Side-chain substitutions in a nanobody against a HIT domain protein

A binding site made largely of exposed loops poses a chemical problem: its nonpolar side chains lie among charged groups and backbone amides that are already well served by water. A binder must cover the former without stranding the latter. The target here, a HIT domain-containing protein from Sar, offered such a site.

Target sequence: MLGAGVRDTDPPTLFDKIISGEIPAAIVKQDDKMMAFKDINPAGPAHVLIIPKDRNGLTRLGKASVEHKEILGHLMVTAAEISNDKSLGFGDGARIVVNDGPDGGQEVMHLHVHVIGGRAMQWPPG

Starting nanobody: QVKLQESGGGLVQPGGSLRLSCASSVPVSTNFTFGWYRQAPGKQRELVAGITPNGDTFYADSVKGRFTISRDDAKNTVFLQMNSLTTEDTAVYYCNALAIRGSKYSLYWGQGTQVTVSS

In silico complex, binder last:
């Protein structure tokens, strides 16, 4: 049979609905592989989420393998670009966070990278 | 249970202005992001503008500099000021209200108001 490509069997996530436009989001950057948008419940004066448009098994960072090197690198480069963008409220660095699984406090099972800044970040983080 | 009612649409000449209103049954300064979307015939509904609970605004590239979203907390109303209109702005305009908590969300839509830009 023609293969439809193996995809996640999980239901569409909140982020899939943002990608499709069903749910509105303040998109700050995107390309064919990723979307970056402002968090509606920010943890600081500047807070952006970066997601892969195709989950490709990345329900969480803990599912990553060598096949994901290119997309993960792209997400981190995008985080660097966003953290340098003064128009978004960044300037003197940011905290870049991936919450992985329950102990990491992950609530949406779609890999996402937080870029949080616009203020001094406290240590330890939590 | 959130009820949204749009008004202010109509026929306008290119270069003209319109102000859309969205009356909300809930306070516009609560946990909801309010947005304006539009849908032209044969096209997908697209985001036009949004305003978050803390007052941050965002716009589609196609309307930046021409459209302004705002809200009036006393009137429970969100507005879209549309200036320098072109025929490409012709569409049904919808207001919505979005709340996100964790992995869950609530999304409410108004019925829409027609904006027609033609000479």
């Amino acid at each position: 049979m023609l293969g439809a490509g193996v995809r996640d069997t999980d239901p569409p996530t909140l982020f899939d609905k943002i990608i499709s436009g069903e749910i509105p989001a303040a998109i700050v950057k995107q390309d064919d592989k990723m979307m970056a948008f402002k968090d509606i419940n920010p943890a600081g004066p500047a807070h952006v989420l970066i997601i892969p448009k195709d989950r490709n098994g990345l329900t969480r960072l803990g599912k990553a393998s060598v096949e994901h090197k290119e997309i993960l690198g792209h997400l981190m480069v995008t985080a660097a670009e966003i953290s340098n963008d003064k128009s978004l409220g960044f300037g003197d660095g940011a905290r870049i966070v991936v919450n992985d699984g329950p102990d990491g406090g992950q609530e949406v099972m779609h890999l996402h990278v937080h870029v949080i800044g616009g203020r001094a970040m406290q240590w330890p983080p939590g | 249970q959130v009820k949204l009612q749009e008004s202010g649409g109509g026929l306008v000449q290119p270069g003209g202005s319109l102000r859309l209103s969205c009356a909300s049954s809930v306070p516009v300064s609560t946990n909801f992001t309010f947005g304006w979307y539009r849908q032209a015939p044969g096209k997908q509904r697209e985001l036009v503008a949004g305003i978050t609970p803390n007052g941050d605004t965002f716009y589609a590239d196609s309307v930046k500099g021409r459209f302004t979203i705002s809200r009036d907390d006393a009137k429970n109303t969100v507005f879209l000021q549309m200036n320098s209109l072109t025929t490409e702005d012709t569409a049904v305009y919808y207001c919505n209200a979005l709340a996100i908590r964790g992995s869950k969300y609530s999304l409410y839509w108004g019925q829409g108001t027609q904006v027609t830009v033609s000479s």

All structures and binding outcomes described here were computed, and none came from an assay. Residues are numbered sequentially along each chain, not by an antibody convention. Every substitution was in the nanobody, and each variant was compared with the parent sequence, meaning the best design up to that point.

In the starting model, nanobody framework residue Y37 lay against target P24 and hydrogen-bonded to the backbone of target G21, while F58 in CDR2 covered target A25 and A26. CDR3 supplied the other main contacts.

Variant 1. G102→R/S103→R altered CDR3, where G102 grazed target L14, E107 and V108, and S103 rested on target V108. Predicted binding was reduced, and the parent sequence was kept. The variant could not be placed reliably on the target, so its contacts were unknown. Two long cationic side chains may have been too much for this turn, despite the nearby glutamate.

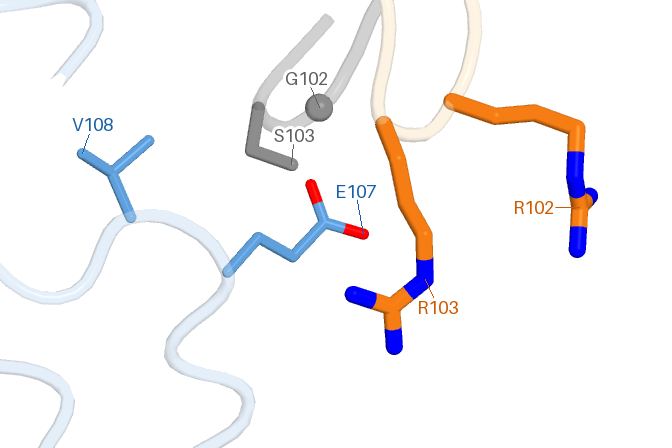
G102→R/S103→R overlaid on the parent pose near target E107 and V108, with old side chains in gray, new ones in orange and target residues in blue. Each close-up shows one of several predicted models, with close polar atoms joined by dashes; a bond that most other predictions lack is treated as absent in the text.

Variant 2. L98→R/I100→R replaced two aliphatic CDR3 residues. L98 had touched target I23 and P24, while I100 had touched target L14 and I40 and made a backbone hydrogen bond to target N41. Computed binding went down sharply, and the pair was discarded. No dependable binding geometry emerged. The likely cost was that of pressing charged groups against a nonpolar surface, although the two substitutions were not tested apart.

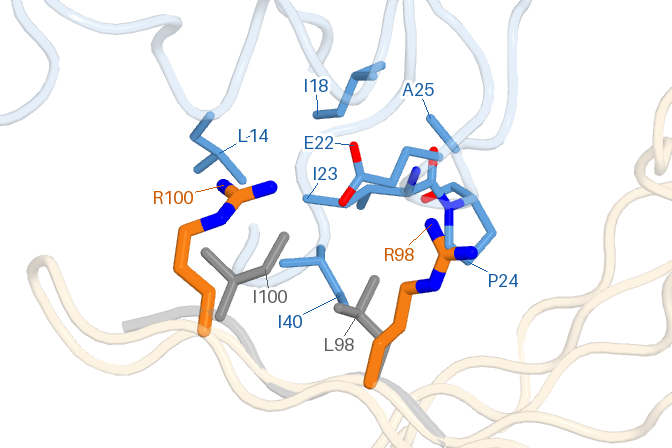
L98→R/I100→R superimposed on the parent pose, with target L14, I23, P24 and I40.

Variant 3. In S103→A/Y105→W, the serine had contacted target V108, and the CDR3 tyrosine had lain across target L14, K17 and I23, hydrogen-bonding to the lysine. Predicted binding was essentially unchanged, so the parent sequence stood. Alanine and tryptophan touched the same partners, but the hydrogen bond was gone, suggesting that covering this patch mattered more than the bond did.

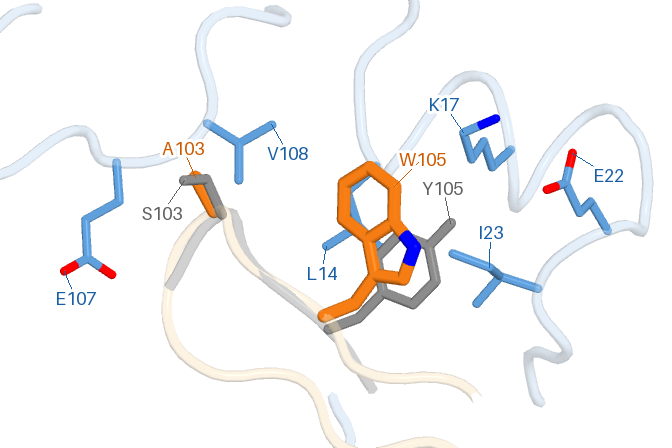
S103→A/Y105→W beside target L14, K17, I23 and V108.

Variant 4. T33→I/L98→V/S103→E combined a change in CDR1, where T33 only brushed target I40, with changes to the leucine on target I23 and P24 and the serine on target V108. This variant scored above the parent sequence and replaced it. I33 now packed against target P24 and I40, while V98 and E103 kept their predecessors' partners. Framework L47 also reached target P24, though Y105 lost its hydrogen bond to target K17. Fuller nonpolar enclosure of the proline was a plausible source of the gain.

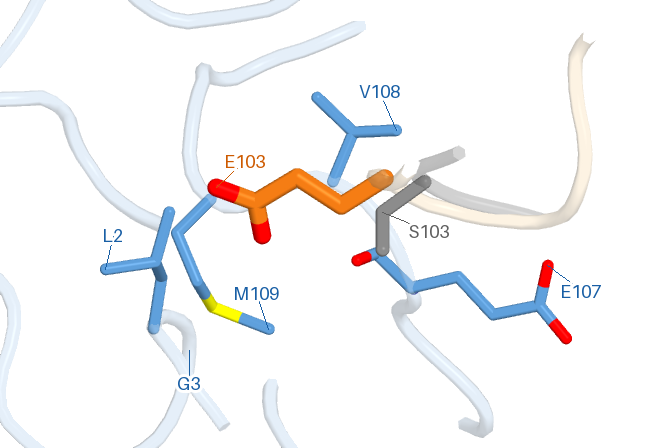
S103→E near target E107, V108 and M109.

Variant 5. I33→T/D56→E/L107→N exchanged the isoleucine on target P24 and I40, a CDR2 aspartate with no persistent partner, and a CDR3 leucine lying against target E22. The set was predicted to destabilize the complex and was dropped. T33 only skimmed target P24 and I40, as did E56 with target K38 and N107 with target E22 and I23. Nanobody I100 also lost target I40. Trading two hydrocarbon side chains for polar ones probably loosened the packing.

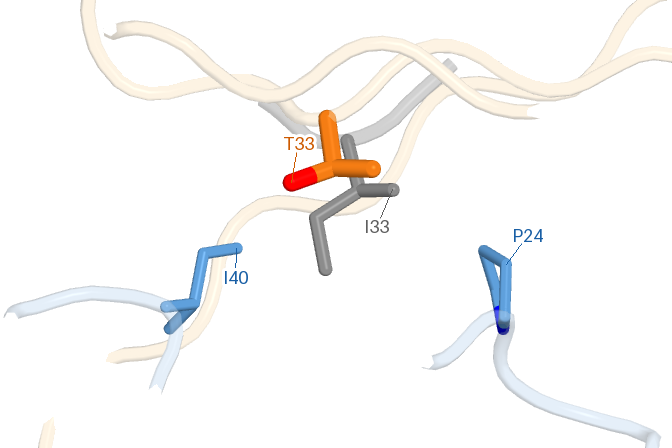
I33→T with target P24 and I40.

Variant 6. I33→Y/G102→K/L107→Y enlarged three residues: I33 on target P24 and I40, G102 at the fringe of target L14, E107 and V108, and L107 on target E22. The variant scored far below the parent sequence, which was retained. With no trustworthy model of the complex, crowding at one or more of these positions remained a conjecture.

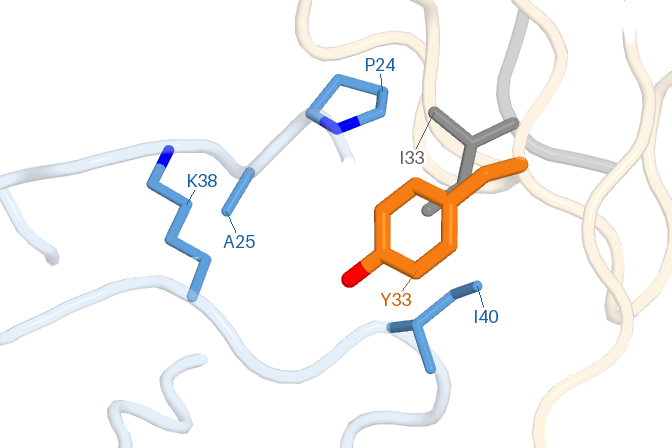
I33→Y among target P24, A25, K38 and I40.

Variant 7. G35→A/E103→A changed a CDR1 glycine that had no lasting contact and the glutamate on target V108. Computed binding went up, and both alanines were carried forward. The new methyl group of A35 met target P24, and A103 still touched target V108. Nanobody P53 gained target I40, while V98 lost target I23. The methyl may have filled a small gap beside the proline, and removing a carboxylate near target E107 may also have helped.

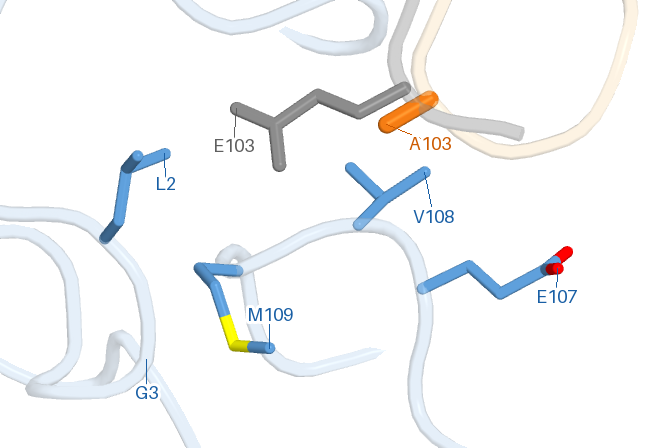
E103→A near target E107, V108 and M109.

Variant 8. I33→L/P53→A concerned two residues touching target I40, the first of which also touched target P24. The variant scored about level with the parent sequence and was not adopted. L33 kept both contacts, whereas A53 in CDR2 had no steady partner. Hydrogen bonds formed from the I100 backbone to target N41 and from Y105 to target K17, but Y37 lost one to the backbone of target E22, and F58 left target P24. These small shifts may have cancelled.

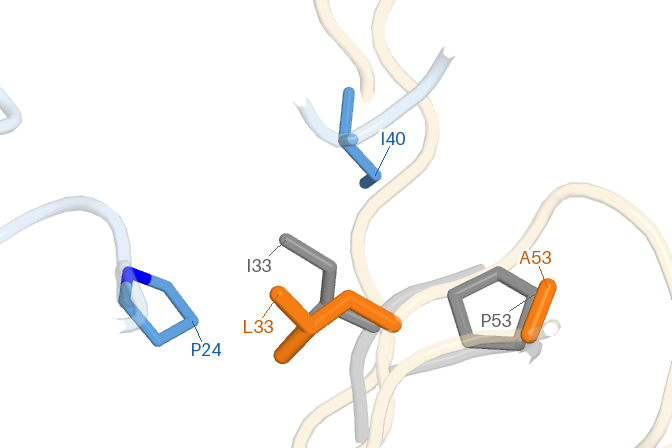
I33→L/P53→A with target P24 and I40.

Variant 9. A103→L/Y105→H replaced the alanine on target V108 and the tyrosine spanning target L14, K17 and I23. Predicted binding was greatly reduced, and neither substitution was kept. Yet L103 touched target E107 and V108, and H105 retained the tyrosine's partners while hydrogen-bonding to target K17. The contacts did not explain the loss.

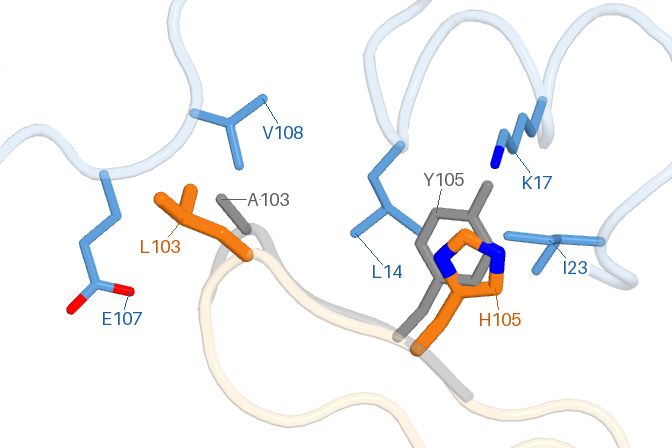
A103→L/Y105→H beside target L14, K17, I23, E107 and V108.

Variant 10. D56→Q/I100→W/G102→Y acted on an aspartate that by now formed a salt bridge with target K38, the isoleucine on target L14, and the glycine skirting target L14, E107 and V108. The variant was predicted to bind worse and was set aside. Q56 hydrogen-bonded to target K38, W100 spread over target L14, I18, F37, D39 and I40, and Y102 met target E107. The lost charge pair, or the cost of fitting two large rings, may have outweighed the wider contact.

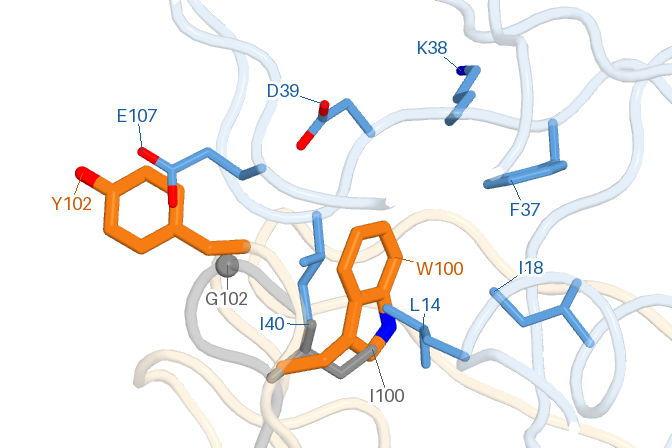
I100→W/G102→Y with target L14, I18, F37, I40 and E107.

Variant 11. N31→D/T52→Y/A99→R changed one residue in each CDR, none of them in sustained contact with the target. The combination was predicted to stabilize the complex and became the parent sequence. Y52 lay against target A25, A26, K38 and I40 and hydrogen-bonded to the backbone of target A26 and K38, while D31 and R99 found no regular partners. Tyrosine was the likeliest contributor, since its ring can cover nonpolar surface while its hydroxyl satisfies backbone groups, but it was not tested alone.

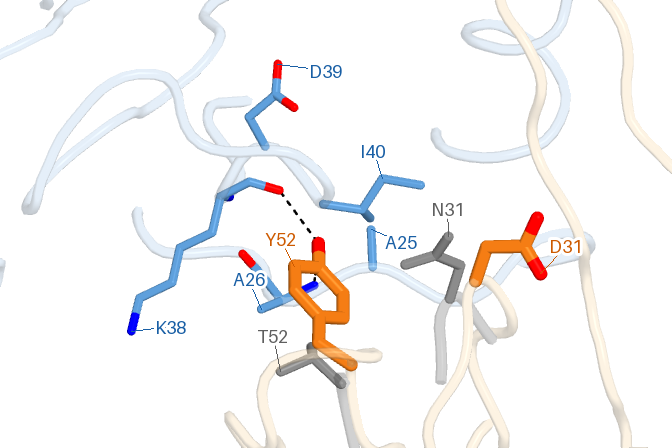
T52→Y and N31→D, shown with target A25, A26, K38 and I40.

Variant 12. F58→V/N96→T/L107→Q replaced the ring covering target P24, A25 and A26, along with two CDR3 residues in glancing contact, N96 with target P24 and L107 with target E22 and I23. Computed binding went down, leaving the parent sequence in place. V58 no longer reached target P24, and T96 fell out of contact, though Q107 hydrogen-bonded to the backbone of target E22. That bond apparently did not repay the lost packing.

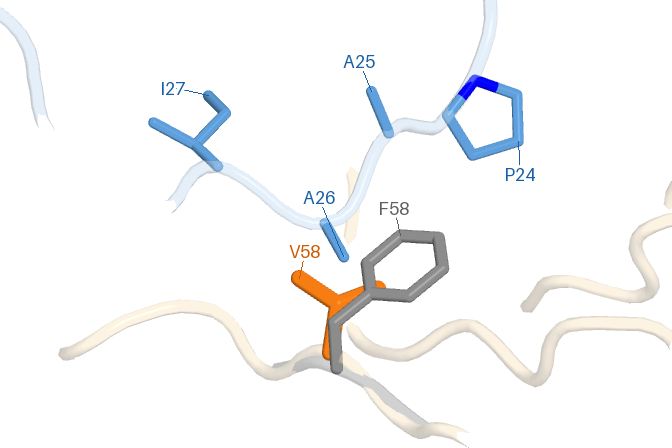
F58→V alongside target P24, A25, A26 and I27.

Variant 13. Y52→E/N54→W/F58→L was confined to CDR2. Y52 had engaged target A25, A26, K38 and I40, N54 had grazed target P42, and F58 had covered target P24 to A26. The variant was predicted to bind far worse and was rejected. Neither E52 nor W54 held a contact, L58 reached only target A25, and Y37 slipped off target P24. Removing both interface rings probably dismantled much of this side of the interface.

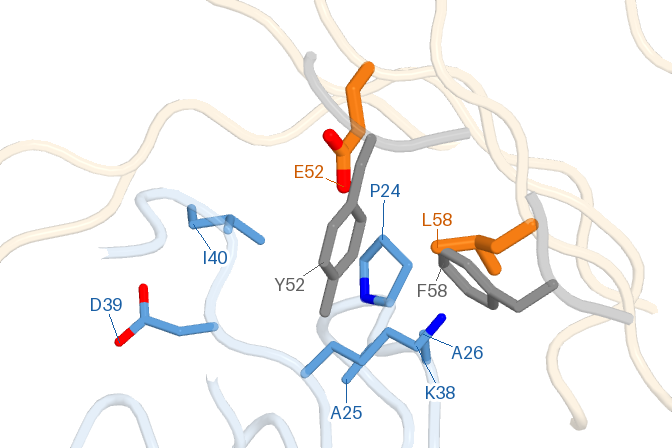
Y52→E/F58→L with target P24, A25, A26, K38 and I40.

Variant 14. F58→A/N96→D changed the phenylalanine over target P24 to A26 and the asparagine at the edge of target P24. It scored below the parent sequence and was not carried forward. A58 touched only target A26, and D96 remained marginal. As with valine and leucine, a smaller residue at position 58 covered less of the loop, which likely contributed to the decline.

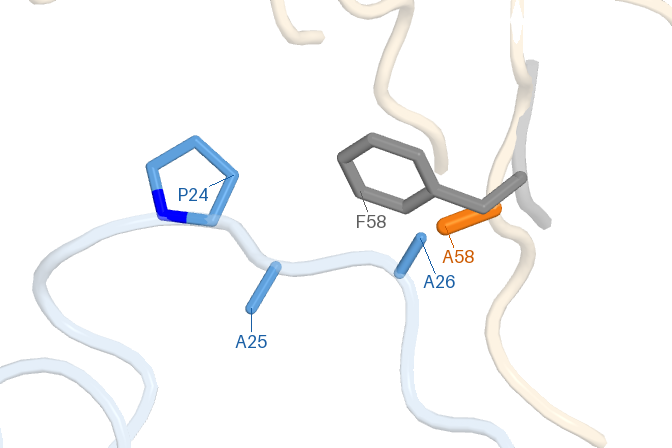
F58→A alongside target P24, A25 and A26.

Variant 15. A35→G/Y52→T/A103→S restored three starting residues. A35 had touched target P24, Y52 had bridged target A25, A26, K38 and I40, and A103 had touched target V108. Predicted binding was reduced, and the parent sequence was kept. S103 held its contact, but G35 scarcely reached target P24, T52 only brushed target I40, and D56 lost its salt bridge to target K38. New contacts from N96 to target E22 and P24, and from V98 to target I23, seemingly could not compensate.

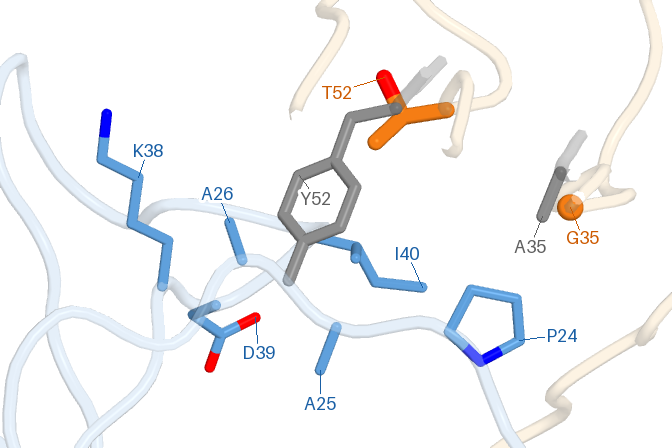
A35→G/Y52→T with target P24, A25, A26, K38 and I40.

The best design overall was variant 11, which carried N31→D/T33→I/G35→A/T52→Y/L98→V/A99→R/S103→A relative to the start. It was predicted to bind far better than the starting nanobody, and its interface was modelled with confidence.

Final sequence: QVKLQESGGGLVQPGGSLRLSCASSVPVSTDFIFAWYRQAPGKQRELVAGIYPNGDTFYADSVKGRFTISRDDAKNTVFLQMNSLTTEDTAVYYCNAVRIRGAKYSLYWGQGTQVTVSS

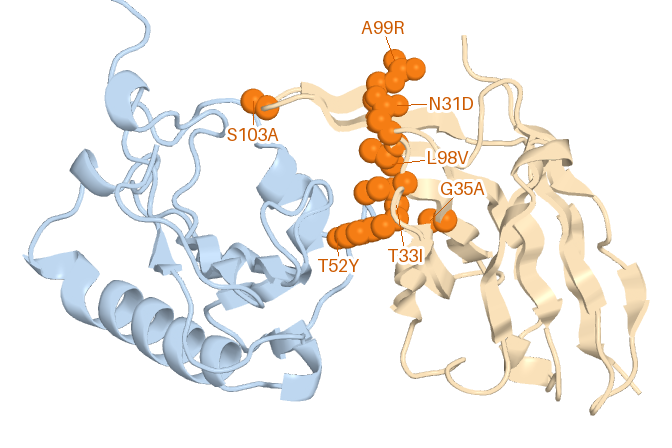
The whole final complex, with the target in pale blue, the nanobody in pale orange and side chains that differ from the start as orange spheres.

The predictions favored a close nonpolar enclosure of target P24, built from nanobody I33, A35, Y37, L47, F58 and V98, with leucine apparently tolerated at position 33. They also favored tyrosines at 37 and 52 that combined packing with hydrogen bonds to the target backbone, and an aspartate at 56 paired with target K38. In CDR3, the preferred arrangement placed isoleucine at 100 against target L14, a small residue at 103 against target V108, and a large aromatic ring at 105 across target L14, K17 and I23.

Because substitutions always came in groups, the cautions for single positions are inferences. The predictions disfavored arginine at nanobody positions 98 and 100, bulky residues at 102, and smaller replacements for the rings at 52, 58 and 105. Added contacts alone did not ensure better predicted binding; the gains came when gaps around target P24 to A26 and I40 were filled and the existing aromatic residues were left in place.